# Reshaping a minibinder against a tetratricopeptide repeat protein

We begin with a 91-residue minibinder that lays its fourth and fifth helices, and the loop between them, against a tetratricopeptide repeat protein from Planctomycetaceae. Every structure and binding outcome here is computed, not measured.

The target: MAAEDQIYDEALKLKEAGDIEAAVAKWFEGIELNPNHAITHSALAVHLHRLGRKEEAVKHAKRVTEIEPNDAFSFTQLSVICQRCGLIPEAEEAMARAHMISGHRH

The starting design: MSKEMAEKLLKELEEAYEKTGDEKRYFIIKSLIIAYASDDEEKKKEILKKLEENAKDDPELKKMVKRYQIIDDEELFKLFFQSLIDELKNR

The two are predicted to dock like this:
Amino acid sequence: MAAEDQIYDEALKLKEAGDIEAAVAKWFEGIELNPNHAITHSALAVHLHRLGRKEEAVKHAKRVTEIEPNDAFSFTQLSVICQRCGLIPEAEEAMARAHMISGHRH
Amino acid sequence: MSKEMAEKLLKELEEAYEKTGDEKRYFIIKSLIIAYASDDEEKKKEILKKLEENAKDDPELKKMVKRYQIIDDEELFKLFFQSLIDELKNR
Repeated sequence: MAAEDQIYDEALKLKEAGDIEAAVAKWFEGIELNPNHAITHSALAVHLHRLGRKEEAVKHAKRVTEIEPNDAFSFTQLSVICQRCGLIPEAEEAMARAHMISGHRH
Repeated sequence: MSKEMAEKLLKELEEAYEKTGDEKRYFIIKSLIIAYASDDEEKKKEILKKLEENAKDDPELKKMVKRYQIIDDEELFKLFFQSLIDELKNR
């Protein structure tokens, strides 16, 4: 198991114990170790928003889309976080991008 | 959480599975929806523990389980499951 995955699991246990502040601090340790650990940025986006740190939450959700630009869910998450933060045009743009990726279509 | 939402998702999942036959992805997605809809916290933990073991050798399935575990927003859960089902359809 990679070290950043181990740190991620420790943070998850802290979150499940109800200590969101400690979980976030632990996830920050994980991105210091691997700045491109997409799932950790994803966790930070959700839980920083939960703590009211809205601009940071959007930043991390956006980082996930940069690390995984062909993953529809990364844009779906960005859309929801933007929506919760009142950034409606940004939320609409992210959801449109998610649909384009997941559609495989014309 | 609405049991009606879980029932709708399970119906969509069965249709996607019928088209693709990817049994392993189907099982994991189904188990996550059941865990999400369950009122029994011990059952949820048992399901997740089993899924982590079943997914440990597959990075994509590991990611699926890890994403589930961090979500705490009902709309994001719905969209997450929809995304998983859509991906199964397109395999």

On binder helix 4, Ile70 rests against target Tyr8, Ser42 and Ala43, while Lys63 and Arg67 pair with target Glu68 and Asp71. The loop's Asp72 and Asp73 meet target Arg50 and Arg84. On helix 5, Leu76 and Phe80 lean on target Phe73. Each mutant is made from the running best, and replacements are always in the binder.

## Helix 4 and the loop

We first combine Arg25Tyr and Leu48Met, at positions with no lasting target contact, with Arg67Ile. Besides forming salt bridges, Arg67 touches target Ile39 and Phe73. This variant shows poorer predicted binding. Isoleucine keeps the nonpolar contacts and loses the bridges, but the other replacements could also matter, perhaps through the fold.

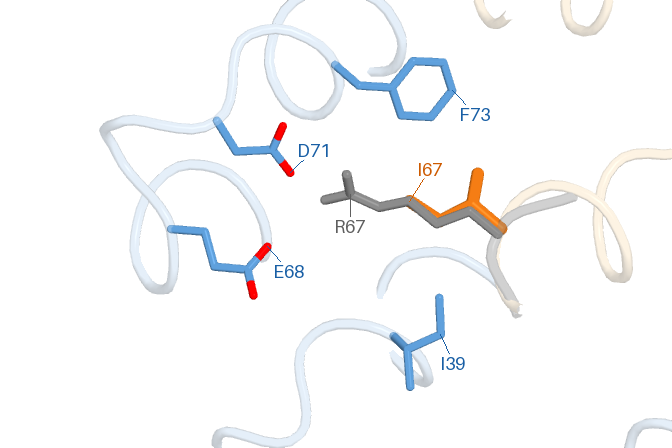
Arg67Ile beside target Ile39, Glu68, Asp71 and Phe73, with the old side chain gray, the new one orange and target residues blue. The close-ups each come from a single predicted structure, whose polar contacts are dashed; the discussion ignores those that don't recur across predictions.

Next, Ile70Leu and Asp72Ile change the residue over target Ser42 and the partner of target Arg50. What happens to predicted binding is that it drops sharply. Leucine loses target Tyr8 and a backbone hydrogen bond to target His47, while isoleucine meets target Val46 and Arg50 without a charge. Either shape or lost charge pairing could be responsible.

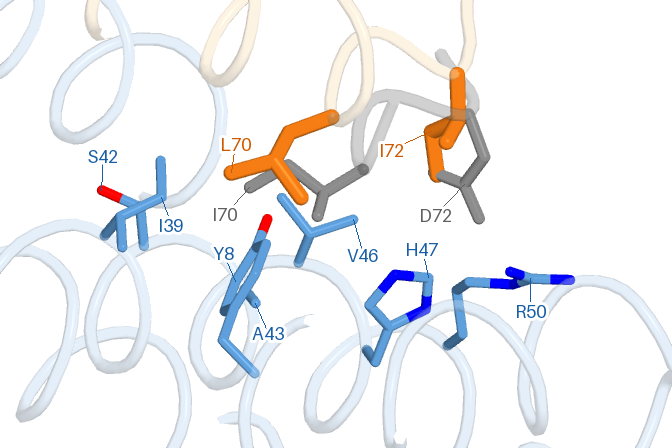
Ile70Leu and Asp72Ile with target Tyr8, Ser42, His47 and Arg50.

Asp72Met changes that same Arg50 partner, now alongside Leu79Met, where leucine touches target Thr76. According to the prediction, this variant binds far worse than the running best. Both methionines reach more surface, including target Val46 and Met95, but binder Leu76 leaves target Phe73. The added packing apparently cannot repay that loss and the missing salt bridge.

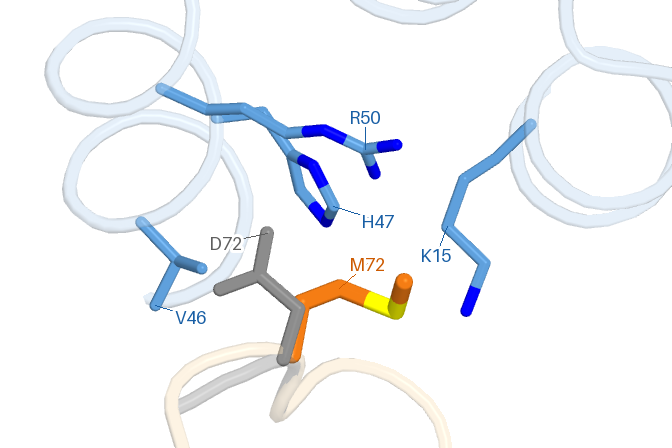
Asp72Met with target Val46, His47 and Arg50.

Now take Lys63Arg, Lys66Arg and Arg67Pro. The old residues all pair with target acids, Lys66 with Asp5. This mutant shows weaker modelled binding. The arginines keep bridges to target Glu68 and Asp5, but those to target Asp71 disappear. Proline touches only target Phe73 and may also strain the helix.

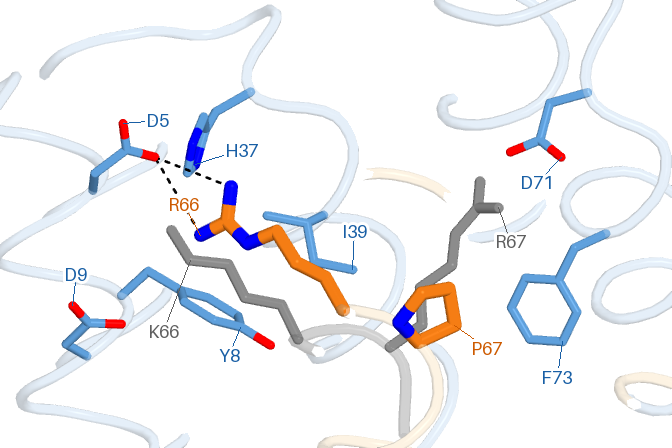
Lys66Arg and Arg67Pro with target Asp5, Tyr8, Asp71 and Phe73.

## The central nonpolar patch and its rim

Ile70Lys, Leu76Asp and Leu79Asn replace side chains lying on target Ala43, Val80 and Thr76, respectively. Predicted binding falls steeply. The binder cannot be placed reliably, so we have no new contacts to read. Burying polar groups on this largely nonpolar surface is probably costly.

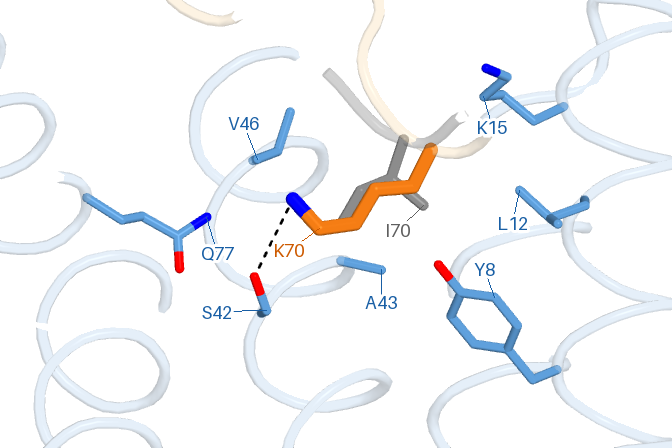
Ile70Lys with target Tyr8, Ser42, Ala43 and Val46.

Consider Arg67Leu, Leu76Gln and Leu79Ala. The arginine bridges to target Glu68 and Asp71, and the leucines cover target Phe73, Thr76, Gln77 and Val80. The prediction has this mutant binding worse than the running best. Leu67 keeps only nonpolar contacts, Gln76 moves to target Val46, and Ala79 hardly reaches the target. Thinner packing along helix 5 is one plausible cause.

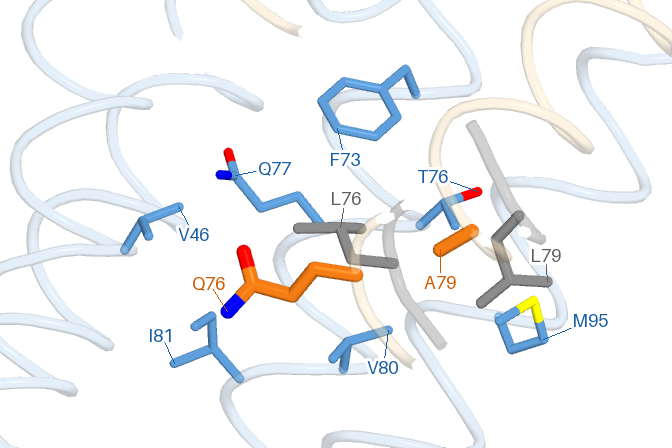
Leu76Gln and Leu79Ala with target Val46, Phe73, Thr76 and Val80.

Leu79Ala returns opposite target Thr76, this time with Leu76Trp, where leucine touches target Phe73, Gln77 and Val80. The variant shows better predicted binding, and we carry both replacements forward. Tryptophan keeps those contacts and adds target Val46, while binder Asp72 gains a bridge to target Arg84. Since alanine only grazes the surface, the broad ring is the likelier contributor, though neither replacement is tested alone.

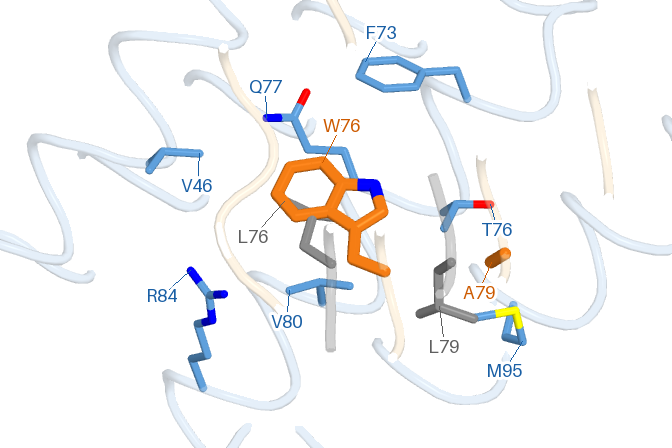
Leu76Trp and Leu79Ala with target Val46, Phe73, Gln77 and Val80.

From there, Asp72Trp replaces the partner of target Arg50 and Arg84, and Ala79Asn the light touch on target Thr76. What happens to modelled binding is that it goes far down. Trp72 lies against target His47 and Arg50, Asn79 meets target Val80, and the binder shifts. Again, packing seems a poor substitute for the loop's charge.

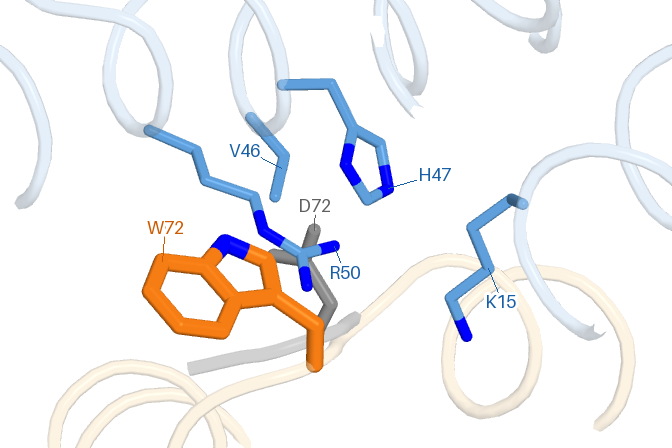
Asp72Trp with target His47 and Arg50, the old binder overlaid on the new pose.

Then come Trp76Arg and Asp86Phe. The tryptophan spans the central patch, and the aspartate just brushes target His104. By the prediction, this mutant binds much worse than the running best. The binder moves, and Phe86 finds target His99 and Ser102. Arg76 hydrogen-bonds to target His49 but sits near target Arg84, so repulsion may compound the loss of the ring.

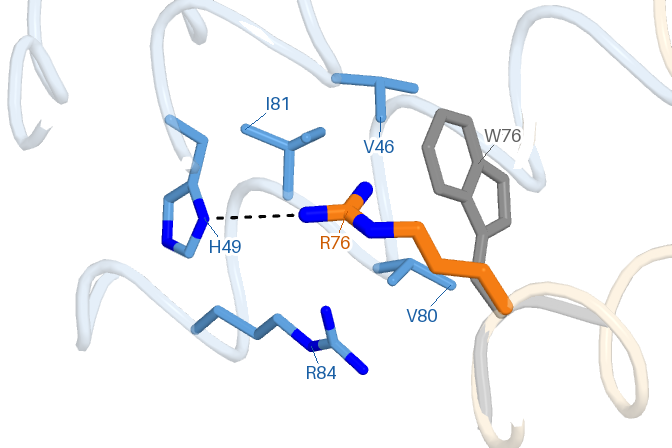
Trp76Arg with target Val46, His49 and Arg84, the old binder overlaid on the new pose.

Arg67Val and Phe80Ile both replace neighbours of target Phe73, the arginine also pairing with target Glu68 and Asp71. The variant shows far poorer computed binding. Valine keeps Phe73 without the bridges, Ile80 moves to target Val80, and the binder repositions. Losing the contact between aromatic rings may contribute, but we cannot separate the two replacements.

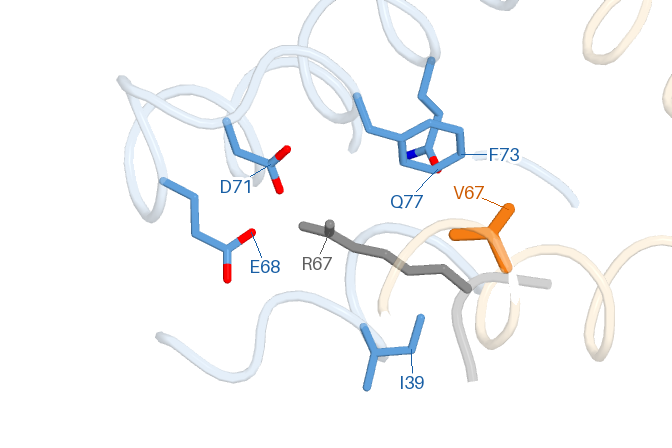
Arg67Val with target Ile39, Glu68, Asp71 and Phe73.

Our next mutant has Lys66Asn, Ile70Asp and Asp72Glu. On the target, the lysine meets Asp5, Tyr8 and Ile39, the isoleucine Ile39 and Ser42, and the aspartate Arg50 and Arg84. Expected binding plunges, and no trustworthy arrangement emerges. As with Ile70Lys, a charge at binder position 70 is a reasonable suspect.

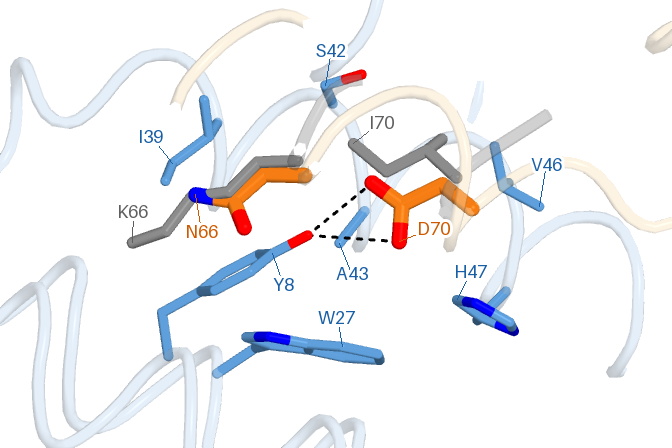
Ile70Asp and Lys66Asn with target Tyr8, Ile39 and Ser42.

## Along helix 5 and back across the interface

Now we make Ile71Asp, Ser83Thr and Asp86Glu. Ile71 touches target Phe73, Ser83 has no regular partner, and Asp86 skims target His104. According to the prediction, this variant binds better than the running best, so all three stay. In a shifted pose, binder Asp71 touches target Val46 and pairs with target Arg84, which binder Asp72 releases. Thr83 hydrogen-bonds to target Thr76, and Glu86 to target His99 and Ser102. Together they appear to anchor both the loop and the far part of helix 5.

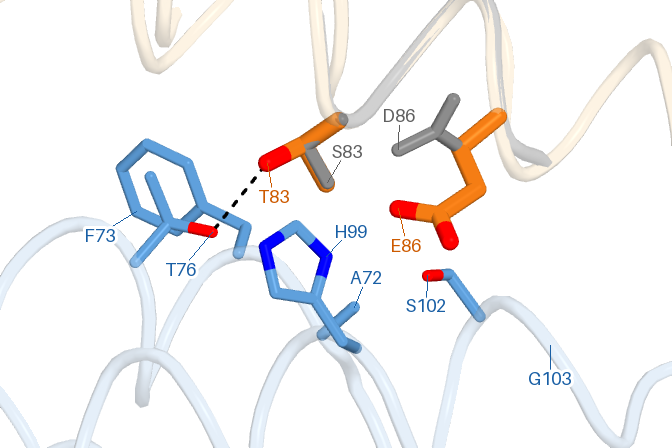
Asp86Glu and Ser83Thr with target Ala72, Thr76, His99 and Ser102, the old binder overlaid on the new pose.

Ile70Val and Asp73Leu follow. Ile70 now covers target Ile39, Ser42, Ala43 and Val46, and Asp73 pairs with target Arg84. This mutant shows poorer predicted binding. Valine reaches only the serine and alanine, and leucine touches the arginine without a salt bridge. Both losses plausibly count.

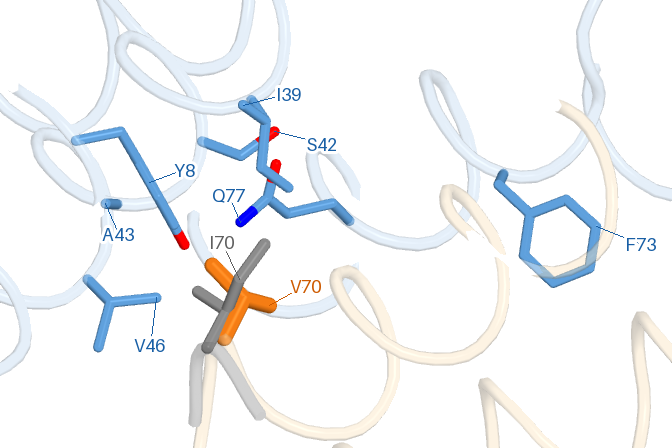
Ile70Val with target Ile39, Ser42, Ala43 and Val46.

We revisit Arg67Leu, now with Leu84Ala. Arg67 still meets target Glu68, Asp71 and Phe73, while Leu84 has no stable contact. What happens to predicted binding is that it goes up, and both are kept. Leu67 lies on target Ile39 and Phe73, and binder Met64, Thr83 and Ala84 also gather on that ring. The smaller alanine may let the helices settle closer, offsetting the lost bridges. Arg67Leu fares worse in its earlier combination, so its companions seem to matter.

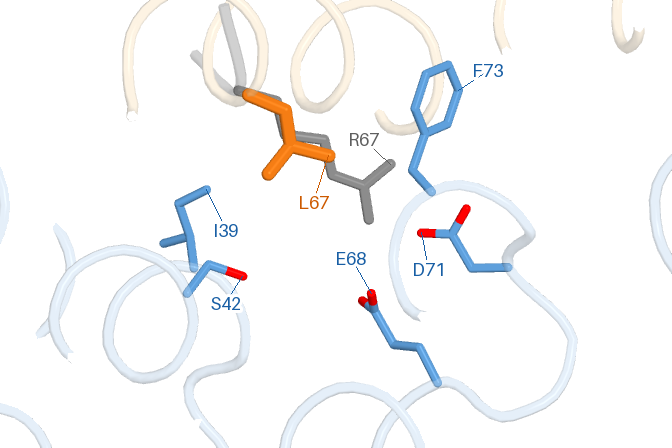
Arg67Leu with target Ile39, Glu68, Asp71 and Phe73.

Thr83Pro and Glu86Trp replace residues that hydrogen-bond to target Thr76 and His99. The mutant is predicted to bind far worse than the running best. Proline makes no lasting contact, and tryptophan merely rests on target Ser102. Losing both hydrogen bonds probably hurts, and proline may distort helix 5.

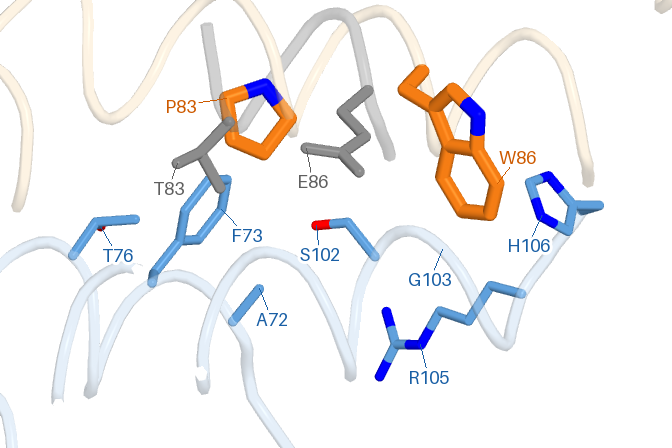
Glu86Trp and Thr83Pro with target Ala72, Phe73, Thr76 and Ser102.

With Asp73Lys and Glu87Ile, we replace the acids paired with target Arg84 and Arg105. This variant shows much poorer modelled binding, and its placement is too uncertain to read. Likely causes are the missing charge pairs and a lysine facing an arginine.

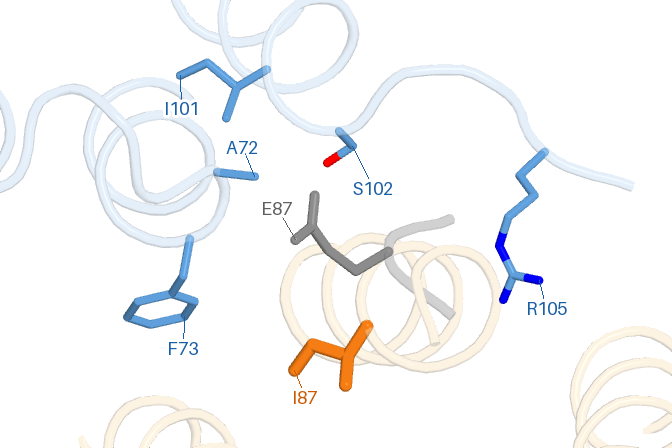
Glu87Ile with target Ser102 and Arg105.

## The whole interface

The overall best carries Arg67Leu, Ile71Asp, Leu76Trp, Leu79Ala, Ser83Thr, Leu84Ala and Asp86Glu. It is predicted to bind far better than the start, with a confidently modelled interface.

Its sequence: MSKEMAEKLLKELEEAYEKTGDEKRYFIIKSLIIAYASDDEEKKKEILKKLEENAKDDPELKKMVKLYQIDDDEEWFKAFFQTAIEELKNR

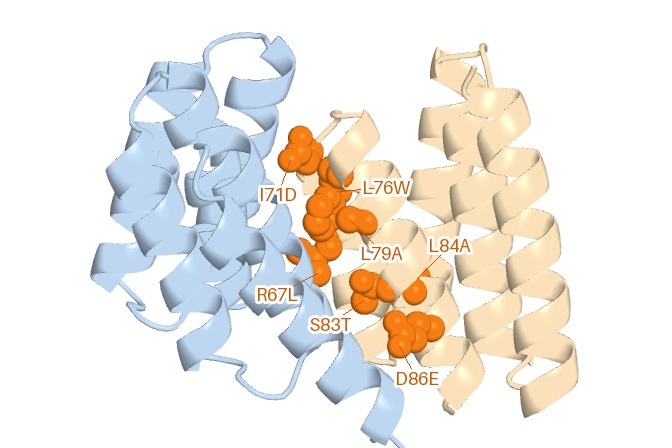
The final complex, with the target pale blue, the binder pale orange and side chains that differ from the start as orange spheres.

So what does this target want? Replacements always come in groups here, so preferences at single positions are inferences. The predictions favor a nonpolar centre: binder Met64, Leu67, Phe80 and a small Ala84 around target Phe73, isoleucine at binder position 70 over target Ile39 and Ala43, and tryptophan at 76 against target Gln77 and Val80. Binder position 79 can stay small.

Around that centre, they favor matched polar groups. Binder Lys63 faces target Glu68 and Asp71, and binder Asp71 and Asp73 face target Arg84. Along helix 5, Thr83, Glu86 and Glu87 engage target Thr76, His99 and Arg105, respectively. Binder Asp72 also looks worth keeping, although it is not among the final design's main contacts.

The predictions disfavor combinations that put charge at binder positions 70 or 76, place proline in either contacting helix, or trade the acidic side chains for nonpolar bulk, even when that bulk touches more of the target.